Changing a minibinder against a CheY-like receiver domain

An arginine stood in the middle of the site, on a helix that also presented two glutamates and a methionine to the binder, with a lysine-bearing loop alongside. The target was a bacterial CheY-like response regulator receiver domain, and its partner was a 64-residue minibinder. Every structure and every shift in binding described here was predicted, not measured.

Target sequence: MRILLVDDEVELVSAMAERLNMRGVNADYVTCGKSAVEKARECHYDVMVVDLRMPGMDGIEVMKLVKEISPDTGFVFLTGYGSEEQKSASEAAGANCYLMKPVKISLLMEKIDAAAQAACTLSE

Starting binder: SYLRRRAQEADARLLARQALRRGLYSFEEVRQLVREYFREQEIGPEELDFDEVVRLAYEIVRAQ

In silico complex, binder last:
Amino acid sequence: MRILLVDDEVELVSAMAERLNMRGVNADYVTCGKSAVEKARECHYDVMVVDLRMPGMDGIEVMKLVKEISPDTGFVFLTGYGSEEQKSASEAAGANCYLMKPVKISLLMEKIDAAAQAACTLSE
Amino acid sequence: SYLRRRAQEADARLLARQALRRGLYSFEEVRQLVREYFREQEIGPEELDFDEVVRLAYEIVRAQ
């Protein structure tokens, strides 16, 4: 499983990537939405974990552009408090899962697995 | 191992930045921030070396 993390806070995203790699998850990271789209053209990612609010290209734009390149890529959005409008917009755009910041790596891994199976719900 | 060292360095940079943003400058304040982080992230003693992360983070904080 190959993951791309996208967040403009470099210390946060690099720490998340290193923790995922220690747990056997192949995780790369970039610090802006444009770089995320470029990476999607270079190789296939099973899941992208994307911060909703970033300067320039936001997480919703990233998902829309990446889905044109790689329709099978799953998405997990990282959200801060009070982001109901962005959450609603991302759901309308086909997001698989959401995760509140600050991010616990064990919960992140659960959300990544769900997004890779194209399932955001736990229905049986 | 190389992966363990990289993760400890990355966490140290993150936590030093969080300490500086909160105005936490003393060794004890930095150590407590790292302890809270380890607890919240459920980091076990064989996963990352707590004392090493504290040392690395405090070195960054005191250099400011």

The binder's first helix lay along target E11, A15, E18 and M22. Its second helix and the following loop reached the central arginine, R19, as well as target R23, V103 and K104. Each round changed the incumbent, the best design so far.

Round 1 combined R6D and E47Y and ranked far lower than the starting design. Binder R6 had formed a salt bridge with target E18, and binder E47 with target R19 and R23. The variant could not be placed reliably, plausibly because one change set acid against acid and the other removed a complementary charge.

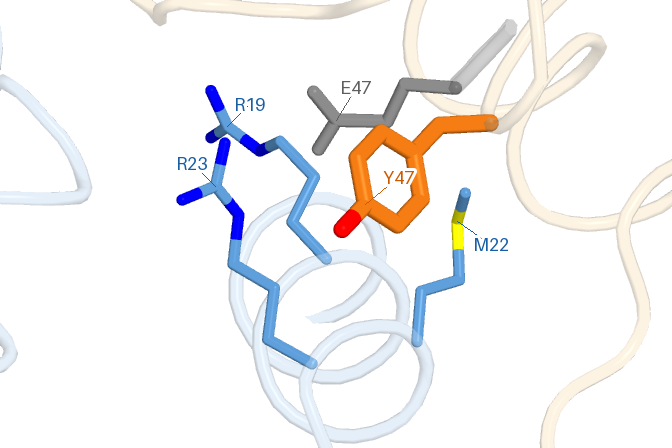
E47Y is shown with target R19, M22 and R23, the old side chain in gray, the new in orange and the target's residues in blue. Throughout, dashed lines are the polar contacts of just the one model drawn; some don't hold up in repeat predictions, and the text doesn't count them.

In round 2, A10R, D11E and L48F scored far below the incumbent. The small binder A10 had fitted against target A15 and E18, D11 had grazed target A15 and R19, and loop residue L48 had rested on target M22. All three side chains grew, so crowding was possible, but no dependable model emerged to show it.

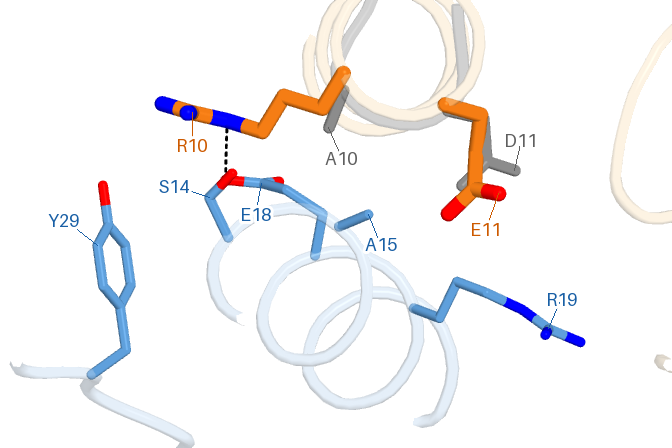
A10R and D11E are shown with target S14, A15, E18 and R19.

Round 3 tried just A10R and L48F, and ranked lower. Binder R10 paired with target E18 but approached the like charge of target R19, while binder R6 lost its own bridge to E18. Binder F48 lay on target R19 instead of M22. The milder setback suggested that D11E had added harm to this pair.

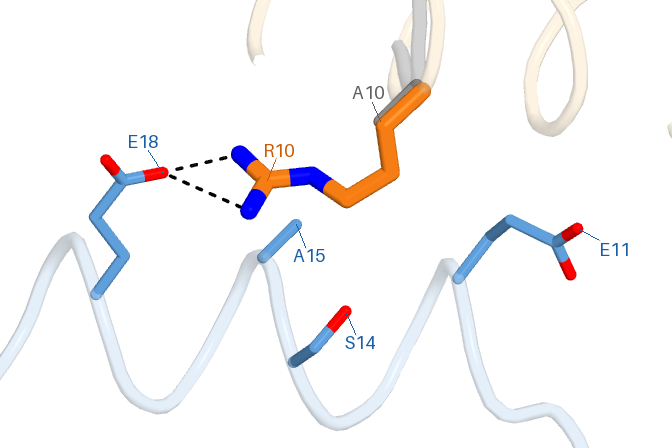
A10R is shown with target E11, S14, A15 and E18, the old binder laid onto the new pose.

D11S, R31E and E40M, in round 4, scored above the starting design and were carried forward. Binder positions 11 and 40 stayed at the fringe of the interface and 31 made no lasting contact, but binder Q41 gained a hydrogen bond to target R19. That bond may have helped, though no single change could be credited.

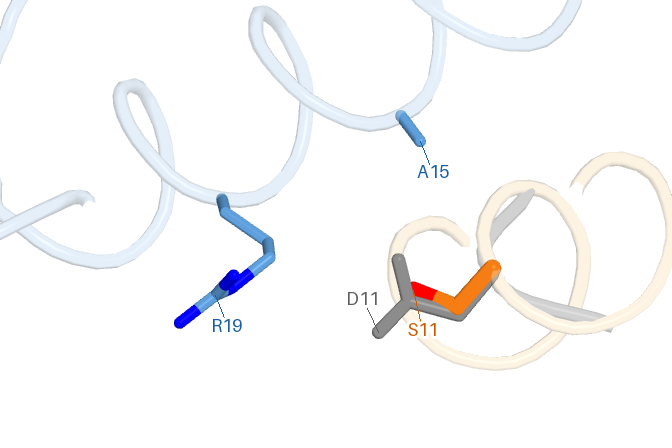
D11S is shown with target A15 and R19.

Round 5's L48M was predicted to be harmless but no improvement, and the incumbent stayed. The methionine gave up the leucine's contact with target M22 and only brushed R19, while binder L14 lost contact with target A15. Neither contact therefore seemed essential.

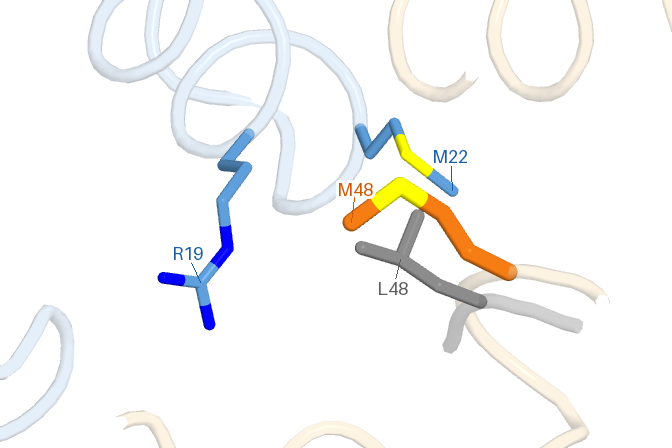
L48M is shown with target R19 and M22.

Round 6 paired S11Q with Q41M and ranked far lower. Binder S11 had made little contact, but Q41, in the second helix, had hydrogen-bonded to target R19 and the backbone of V103. Methionine cannot replace an amide's hydrogen bonds, which may be why no convincing complex was found.

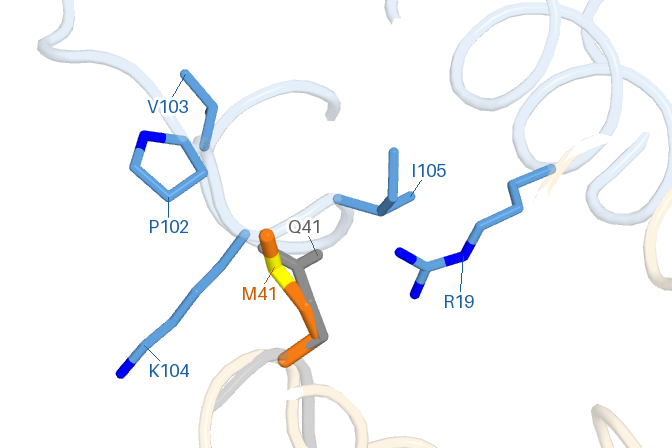
Q41M is shown on the earlier design's pose with target R19, V103 and I105.

In round 7, L3V and Y37F were predicted to be very harmful. Binder V3 still touched target M22, and F37 skimmed target R19 as the tyrosine had. Valine suits helices less well than leucine, and phenylalanine lacks tyrosine's hydroxyl, but the contacts did not explain the drop.

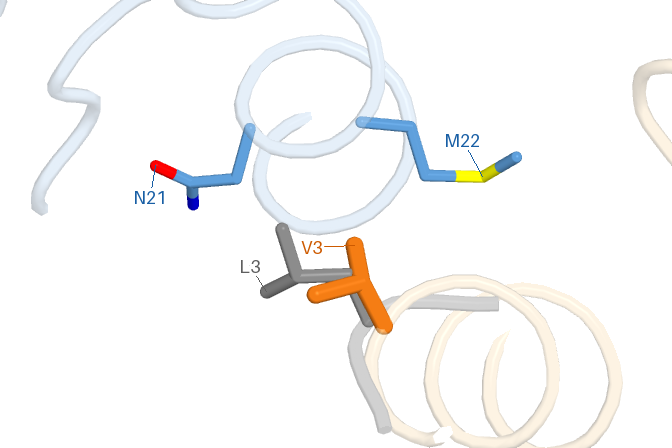
L3V is shown with target N21 and M22.

R6L, L14M and E47R together scored far below the incumbent in round 8, leaving the binder's placement uncertain. Binder L14 had nestled against target E11, L12 and A15. Charge offered a likely explanation at the other two positions: leucine could not pair with target E18, and arginine would face target R19 and R23 where an acid had been.

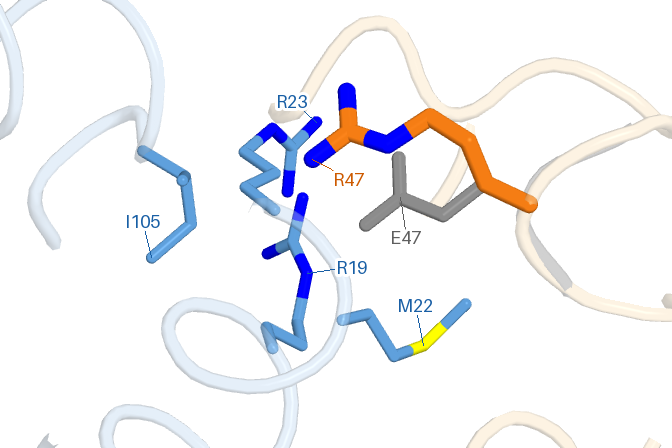
E47R is shown on the earlier design's pose with target R19, M22 and R23.

Round 9 brought Q32E, E42M and L48F, which ranked far lower and gave no trustworthy arrangement. Binder Q32 had lain outside the interface and L48 against target M22, while loop residue E42 had formed a salt bridge with target K104. Neutral methionine could not keep that bridge, a possible part of the cost.

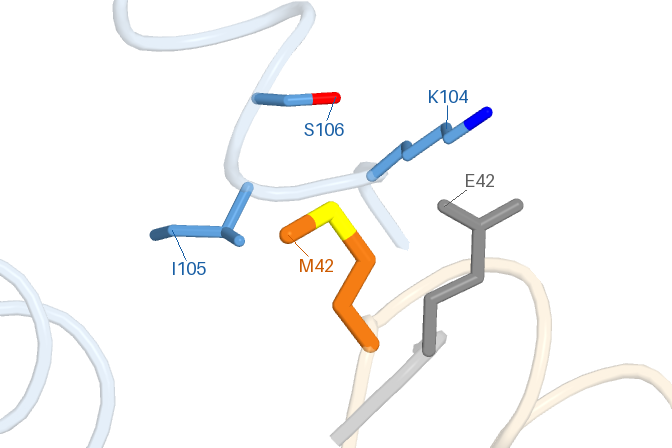
E42M is shown with target K104, I105 and S106.

With L3V, Q41K and E42I, round 10 scored far below the incumbent. Besides shortening a side chain that had touched target M22, the changes replaced target R19's hydrogen-bond partner with a positive charge and removed the acid facing target K104. The complex was unresolved, but a more positive binder probably suited this basic patch poorly.

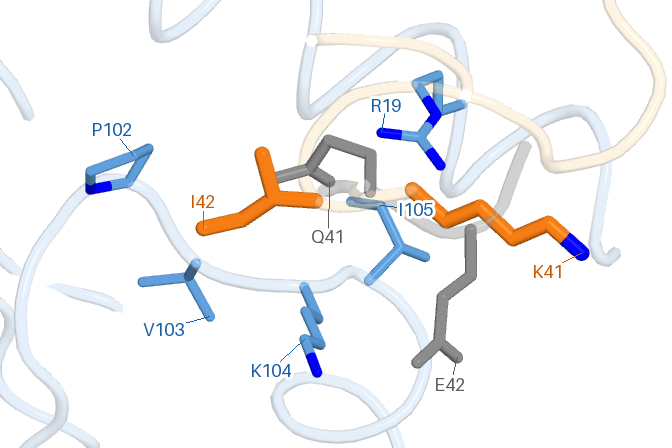
E42I and Q41K are shown on the earlier design's pose with target R19, V103 and K104.

Round 11's R6K and E42W were predicted to be strongly harmful. Binder K6 kept arginine's charge but hardly reached target E18. Binder W42 spread over target P102, V103 and K104 without the former salt bridge, and Q41 lost its bond to the target V103 backbone while gaining a backbone hydrogen bond with R19. Broader packing apparently did not repay the lost polar pairings.

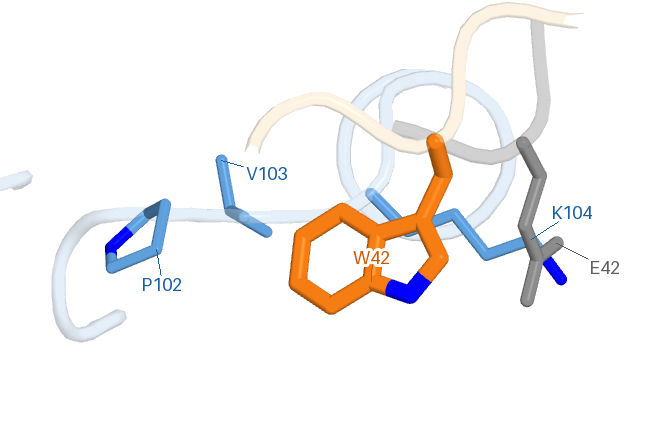
E42W is shown with target P102, V103 and K104.

In round 12, L14G and L48S ranked far lower, with no settled position on the target. Glycine removed the side chain that had covered target E11, L12 and A15, and may have loosened the binder's first helix. Position 48 had tolerated methionine, but a small polar serine there could also have contributed.

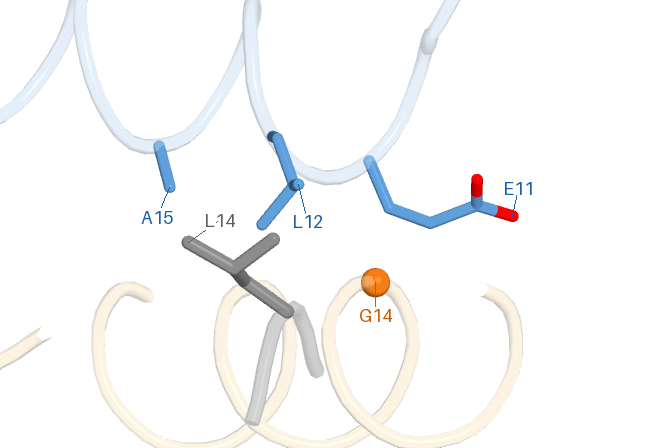
L14G is shown with target E11, L12 and A15.

Round 13 combined R17H and M40Y, ranked higher and supplied the new incumbent. Binder H17 stayed against target E11, though without the salt bridge. Where methionine had only grazed target K104, binder Y40 lay against P102 and K104 and hydrogen-bonded to the P102 backbone. Binder Q41 added packing against target R19 and a bond to the I105 backbone. A closer fit to this loop seemed the likely benefit, although neither change was tested alone.

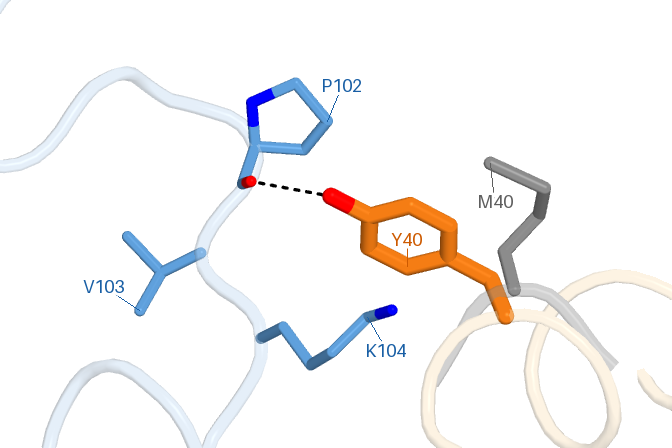
M40Y is shown with target P102, V103 and K104.

A7V, R13L and Q41E scored far below that incumbent in round 14, and no reliable complex emerged. Binder A7 had sat against target E18 and M22, perhaps with little room for valine, while R13 had scarcely met target E11. Glutamate at binder position 41 kept glutamine's shape but lost its hydrogen-bond donor, probably a poor match for the backbone of target V103 and I105.

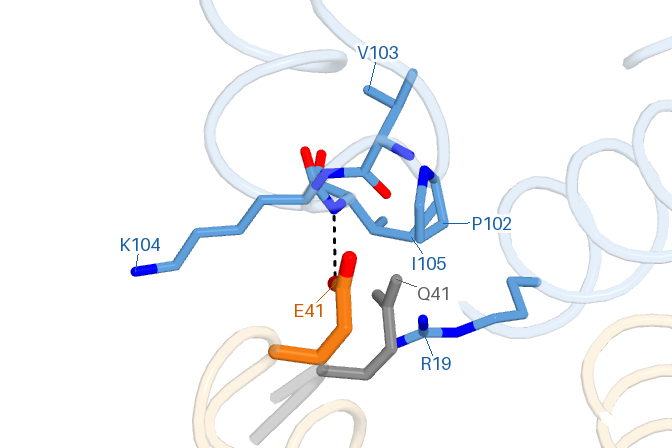
Q41E is shown with target R19, V103 and I105.

Round 15 introduced Y37F, Y40F and E42I, a set predicted to be very harmful. Binder Y37 had made only glancing contact with target R19, but Y40 had bonded to the target P102 backbone and E42 had paired with target K104. Stripping the polar groups from all three plausibly explained why the variant found no clear seat.

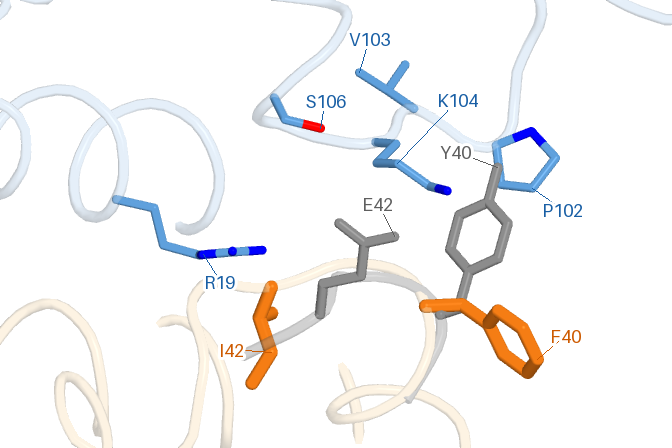
Y40F and E42I are shown on the earlier design's pose with target P102, V103 and K104.

In round 16, S11N and Q41M ranked far lower and could not be positioned with confidence. Binder S11 had still been peripheral, whereas Q41 had bonded to target R19, V103 and I105. The echo of round 6 pointed to the missing amide, though position 11 had been enlarged both times.

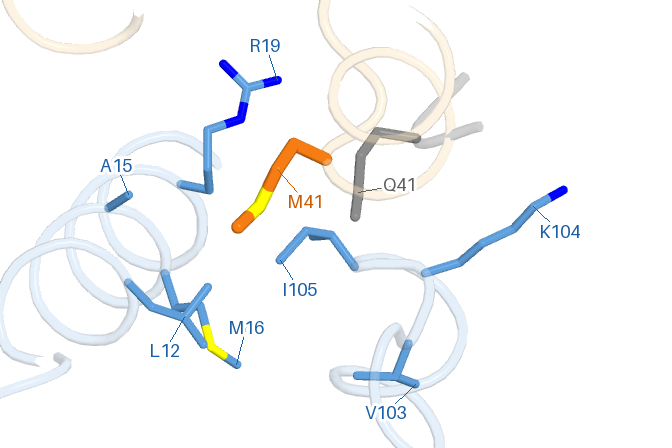
Q41M is shown with target R19, V103, K104 and I105.

Round 17's Y37D scored above the incumbent and was kept. In the binder's second helix, a ring that had merely skimmed target R19 gave way to a short acid that formed a salt bridge with it. Binder S11 gained a hydrogen bond to that arginine, while binder Q41 and I43 let go of it and Q41 gained a backbone hydrogen bond with target R23. The gain belonged to this one change, presumably through charge pairing and the rearrangement around it.

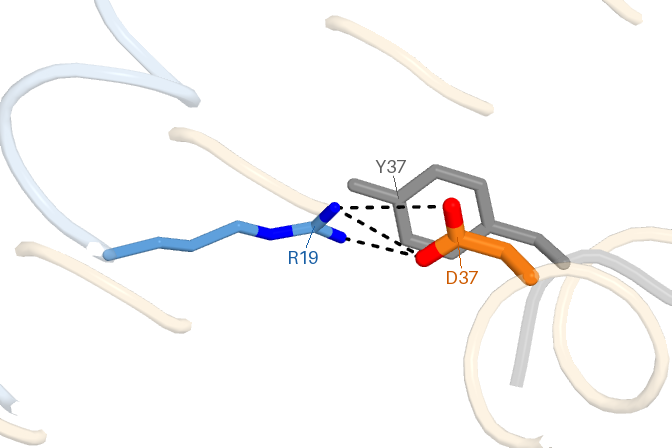
Y37D is shown with target R19.

That design was the best overall. It carried D11S, R17H, R31E, Y37D and E40Y, the last by way of methionine, and ranked far higher than the start, with a confidently predicted interface.

Final binder: SYLRRRAQEASARLLAHQALRRGLYSFEEVEQLVREDFRYQEIGPEELDFDEVVRLAYEIVRAQ

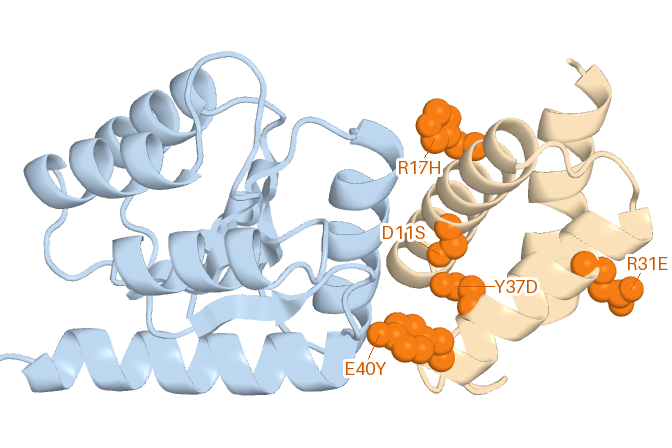
The final complex is shown with the target in pale blue, the binder in pale orange and side chains that differ from the start as orange spheres.

Along the binder's first helix, the predictions favored arginine at 6 to pair with target E18, small alanines at 7 and 10 against the target helix, and leucine at 14 over target E11, L12 and A15. Facing the target's positive charges, they favored acids at 37 for R19, at 42 for K104 and at 47 for R23, supported by serine at 11. Along the target backbone from P102 to I105, they favored hydrogen-bonding side chains, tyrosine at 40 and glutamine at 41. They disfavored designs that enlarged the alanines, stripped position 14, brought positive charge near target R19, or traded polar partners for hydrophobic bulk. Most of these preferences came from grouped changes, leaving the aspartate at 37 as the only gain shown in isolation.